Scientist: The binder covers a patch of strands and loops near the N-terminus of a Nudix hydrolase domain-containing protein from Frankiaceae.

Target: MRTPPLRKAARAVVLDPDQRVLLLHYDENDGFWASPGGGLEPGEDYPTAVLRELREELGAEKVDLSAQIAERSTHHPVGGLTVRQVEKYFLSRIAPGDIDPDRATQTDNIRSHRWWTLENLRTTRETVYPHGLSELVTWVLAEGPPEKPMILR

Starting minibinder, 91 residues: MAEILALIAMQQSNAEEELNLSKADRATLRRLQARVRELKANPEQATYDQAIAILRDFKPILERNGADEMTDEVQSMIEQLQELKREAEAQ

What meets what?

Colleague: The binder's first helix runs past target V78 to L81, P5 and L6, and L40 to G43. Its fourth helix meets target R2 to P5 and G80 to R84. Nothing here comes from an assay; all structures and outcomes are computed.

Scientist: In the first trial, does A9L/E17H/E69S/Q80I help binding, hurt it, or neither?

Colleague: It hurts badly in the prediction. Binder L9 and H17 gain contacts with target P42 and G43, but S69 drops a salt bridge to target R84. Binder Q80 lay against target L81 and T82, hydrogen-bonding to the T82 backbone. Isoleucine cannot make that bond and contacts target R2 instead, which may be part of the cost.

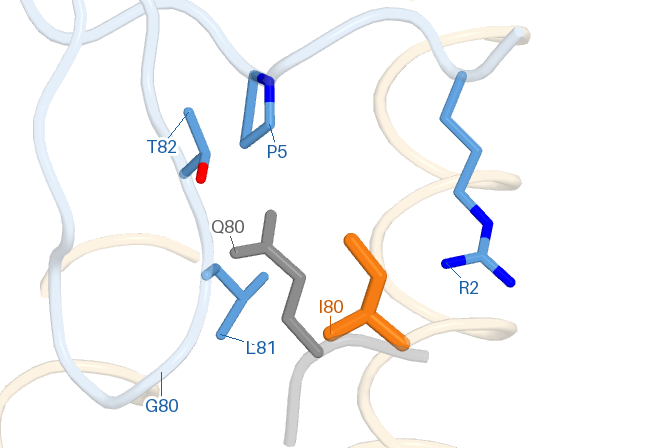
Q80I near target R2, L81 and T82, with the old side chain gray, the new one orange and target residues blue. The close-ups each come from a single predicted structure, whose polar contacts are dashed; the text follows the consensus of the predictions, so the two can differ.

Scientist: Is I4P/A9S/E69A/E79Q an upgrade over the starting design?

Colleague: No, it's a steep predicted downgrade, with no reliable placement on the target. Binder I4 rested on target G79 and L81, while E69 and E79 paired with target arginines. Proline could disturb the first helix, and both charges are gone, but the causes can't be separated.

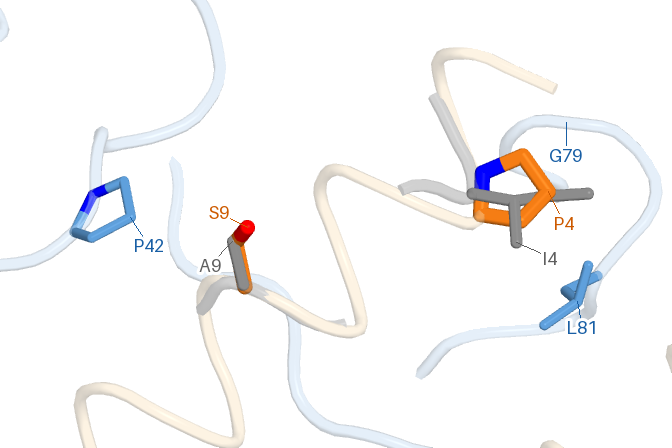
I4P and A9S laid onto the earlier pose, near target P42, G79 and L81.

Scientist: Is the binder improved by L7Y/Q80R?

Colleague: It appears not; predicted binding worsens sharply, and the pose is uncertain. Binder L7 fitted against target P5 and V83, where tyrosine may be too large. Arginine replaces the Q80 amide with a long, charged group. Either could be responsible.

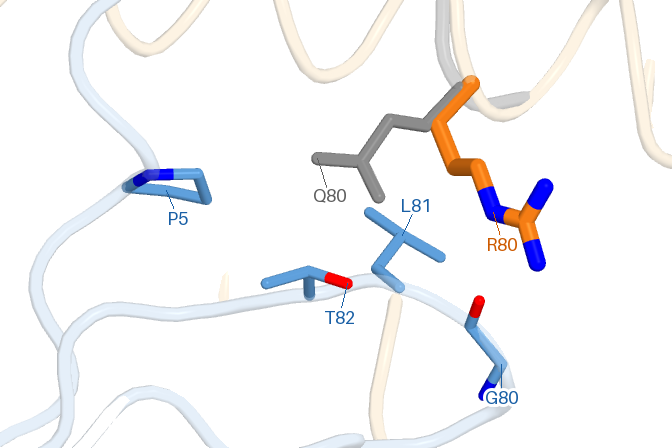
Q80R laid onto the earlier pose, near target G80, L81 and T82.

Scientist: Is binding lost with M10V/E73Q?

Colleague: No, it's predicted to be gained, and this becomes the best design so far. Binder M10 spanned target L40, E41 and P42; valine keeps only P42. Binder Q73 adds target P4 to its contacts with T3 and P5. Both E73's and E69's salt bridges to target R84 disappear, so they seem dispensable, though which replacement helps is unclear.

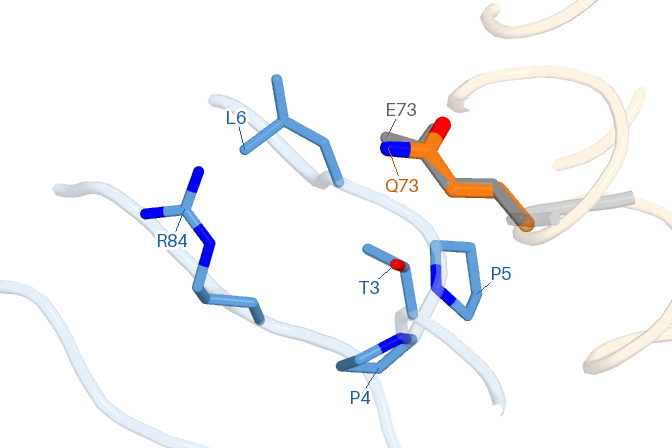
E73Q among target T3, P4, P5 and R84.

Scientist: Is I4T/D72Y/E79Y/L81F a neutral change?

Colleague: No, it's predicted to be very detrimental, leaving no dependable pose. Threonine offers less nonpolar surface than binder I4 gave target G79 and L81. The tyrosines remove two acids that paired with target R2, and phenylalanine adds bulk where binder L81 met target L81.

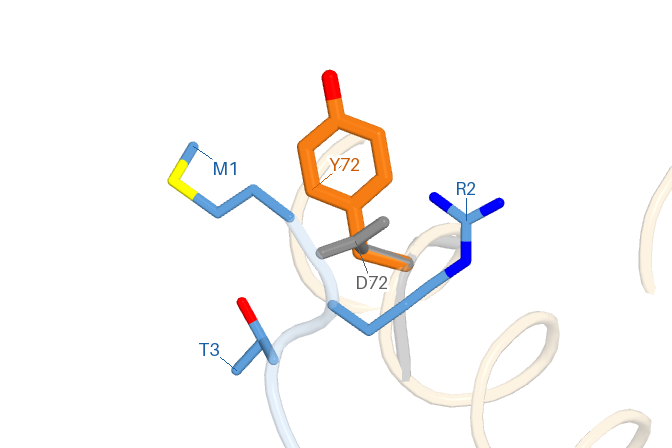
D72Y laid onto the earlier pose, near target M1, R2 and T3.

Scientist: How would you rate E3R/S13F/E17Q/M77W?

Colleague: It hurts predicted binding greatly, and the binder shifts. Its E3, Q11 and S13 had hydrogen bonds to the backbone of target G79, L6 and G43, and all are lost. Binder W77 trades methionine's contact with target P5 for L6 and bonds to the T82 backbone. The larger side chains may force the shift.

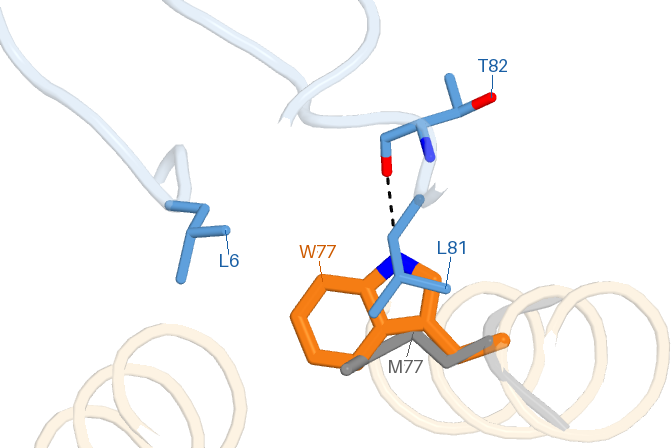
M77W near target L6, L81 and T82, with the old binder laid onto the new pose.

Scientist: Is Q11R/E17D/E79T/Q80I an upgrade over the best design so far?

Colleague: No, it's a large predicted downgrade, without a trustworthy pose. It replaces binder Q11 and Q80, whose amides bonded to the backbone of target L6 and T82, and removes E79's pairing with target R2. Disturbing contacts on both helices may be too much.

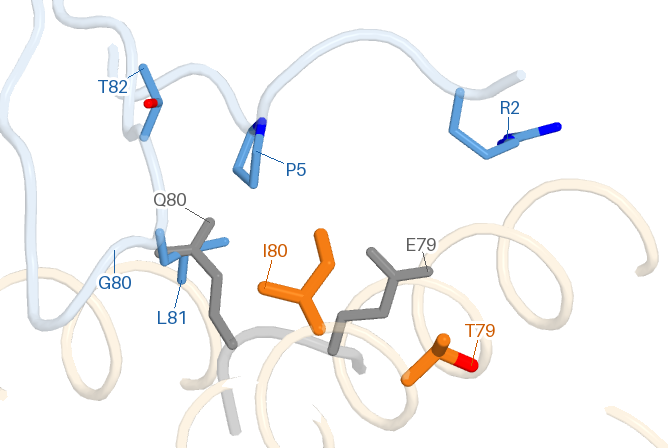
Q80I and E79T near target R2, L81 and T82.

Scientist: Does A9W/D72S/Q73N/L84S improve the binder?

Colleague: It appears not; modelled binding is far worse. Binder W9 gains contact with target P42, and S72 keeps hydrogen bonds to target T3 while losing R2. But the shorter N73 no longer reaches target P4, S84 gives up leucine's contact with target G80, and binder S13 loses its bond to target G43. These losses may add up.

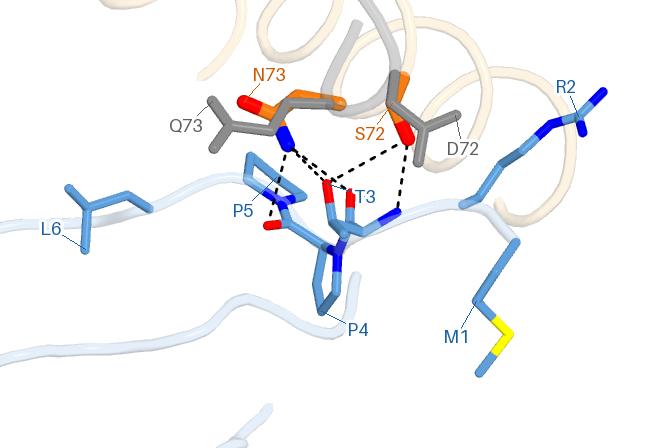
Q73N and D72S along target R2 to L6.

Scientist: Is binding lost with D72V alone?

Colleague: No, it's preserved in the prediction, and the best design so far stays. Binder D72 had a salt bridge to target R2 and hydrogen bonds to T3; valine merely rests against T3. Those polar contacts seem to contribute little, perhaps because water competes for them.

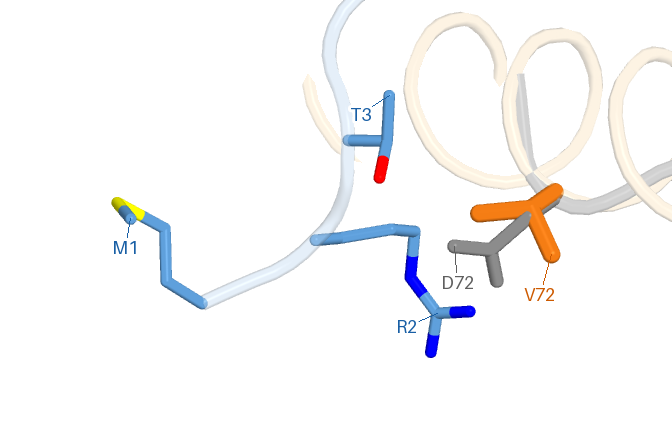
D72V beside target M1, R2 and T3.

Scientist: Is D72F neutral for binding?

Colleague: Yes, it's predicted to be neutral. The ring only grazes target T3 and forms none of aspartate's bonds, so this binder position appears to tolerate bulk without profiting from it.

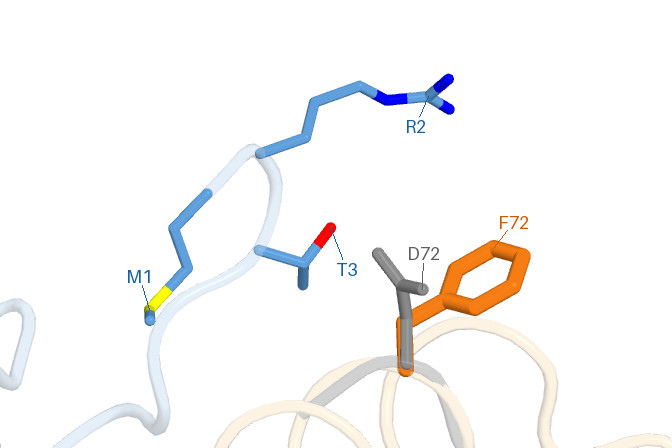
D72F beside target M1, R2 and T3.

Scientist: Does S76N help, hurt, or neither?

Colleague: Neither, by prediction, so it isn't kept. Binder S76 touched only target R2. Asparagine bonds to that residue's backbone and also reaches T3 and P4, yet extra contact with the target's tail brings no evident gain.

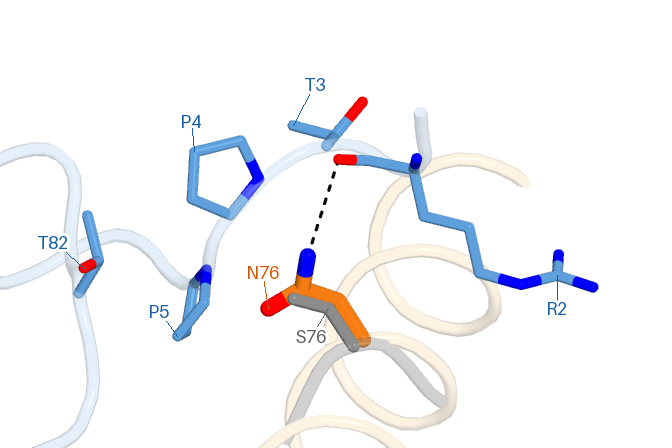
S76N near target R2, T3 and P4.

Scientist: Is Q11H/N14D/D72E/L81T an upgrade?

Colleague: Yes, it's a predicted upgrade and the new best design so far. Binder H11 keeps glutamine's bond to the target L6 backbone and adds packing against P5 and L6. Binder D14 brings a negative charge just within reach of target K8, and Q73 gains a bond to the target L6 backbone. Binder E72 and T81 make only faint contact. The added packing and charge are plausible contributors, but neither is isolated.

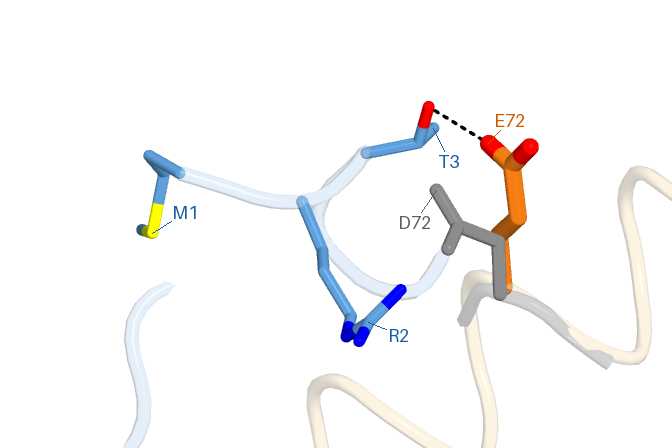
D72E beside target M1, R2 and T3.

Scientist: Is the binder improved by L7I/E17D/E79S/Q80R?

Colleague: It appears not; predicted binding falls steeply, and no convincing pose emerges. Isoleucine changes the shape that binder L7 presented to target P5, and serine removes E79's salt bridge to target R2. Binder Q80 is again replaced, a recurring suspect, though always changed in company.

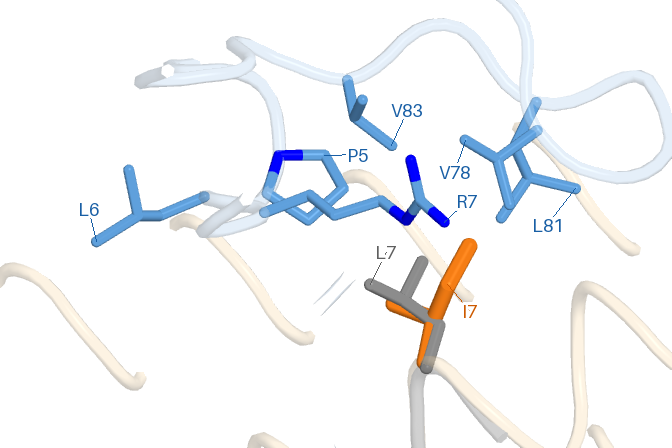
L7I laid onto the earlier pose, near target P5, L6, R7 and V83.

Scientist: Does K40R lose any binding?

Colleague: No, predicted binding is preserved, and the replacement isn't carried forward. Binder K40, on the second helix, had no lasting target contact. Arginine keeps the charge and just brushes target P42.

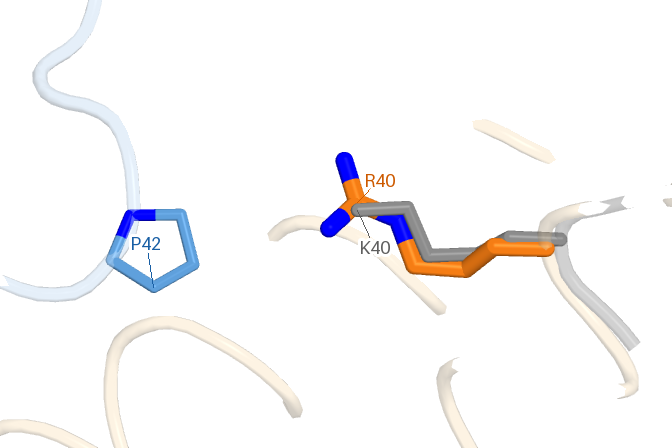
K40R near target P42.

Scientist: Is Q12L a neutral change?

Colleague: No, it's predicted to be beneficial, and it becomes the best design so far. Neither side chain steadily touches the target, so contacts don't explain it. Leucine might stabilize the binder's first helix, but that is conjecture.

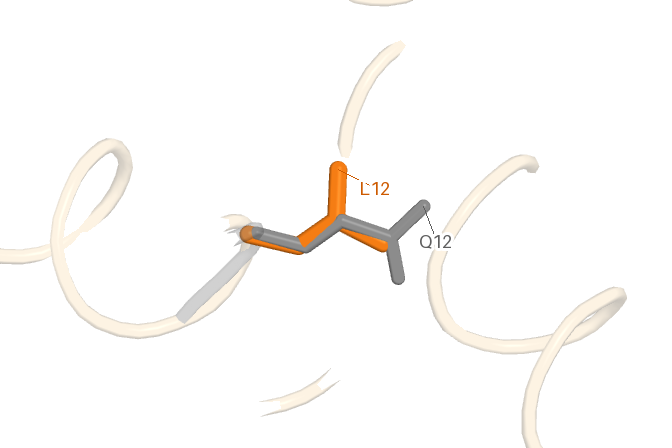
Q12L, with no target residue close enough to be drawn.

Scientist: How would you rate S13L?

Colleague: It hurts predicted binding. Binder S13 sat against target P42 and hydrogen-bonded to the G43 backbone. Leucine keeps the packing but has no hydroxyl for that bond, and a salt bridge that binder D14 now makes with target K8 also goes. Together with the S13F trial, this suggests the spot suits a small polar residue.

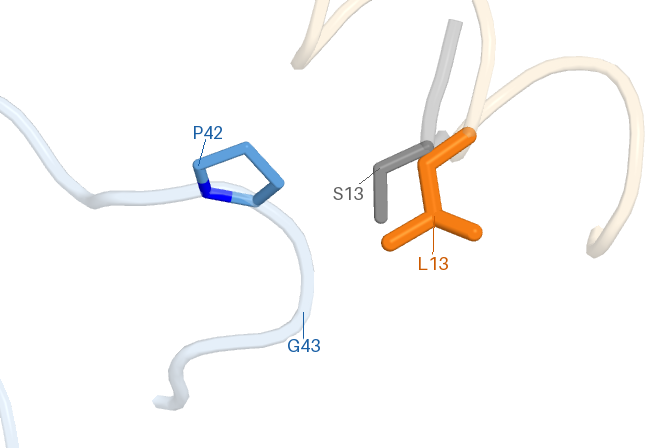
S13L beside target P42 and G43.

Scientist: Which design is best overall?

Colleague: The one carrying M10V/Q11H/Q12L/N14D/D72E/E73Q/L81T. It is predicted to bind far better than the start, with a confidently modelled interface.

Final design: MAEILALIAVHLSDAEEELNLSKADRATLRRLQARVRELKANPEQATYDQAIAILRDFKPILERNGADEMTEQVQSMIEQTQELKREAEAQ

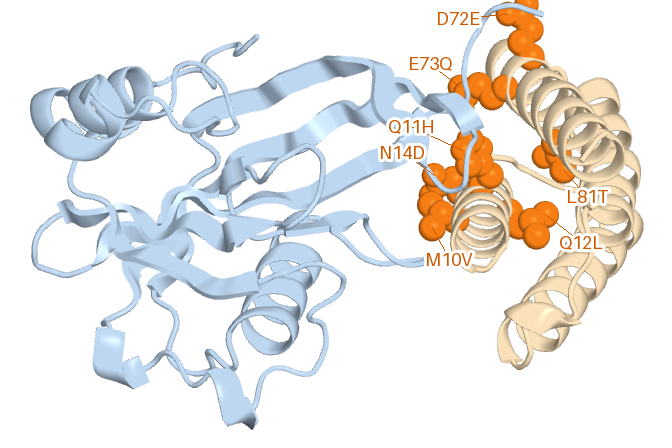
The whole final complex, target pale blue and binder pale orange, with side chains that differ from the start as orange spheres.

Scientist: So what does this target want from a binder?

Colleague: The predictions favor nonpolar packing combined with hydrogen bonds to the target's backbone. Binder I4, L7, M77 and L84 cover target P5 and the G79 to L81 stretch, while V10 meets target E41 and P42. Binder E3 bonds to target G79, H11 and Q73 to L6, S13 to G43, and Q80 to T82. An acid at binder position 14 pairs with target K8, and leucine is favored at binder position 12, away from the interface.

Salt bridges to target R84 look unnecessary, and changing binder position 72 or 76 alone offers little. Avoid large nonpolar residues at binder position 13. Be cautious about replacing binder I4, L7 or Q80: every variant that did so fares far worse in the predictions, although none changed just one residue.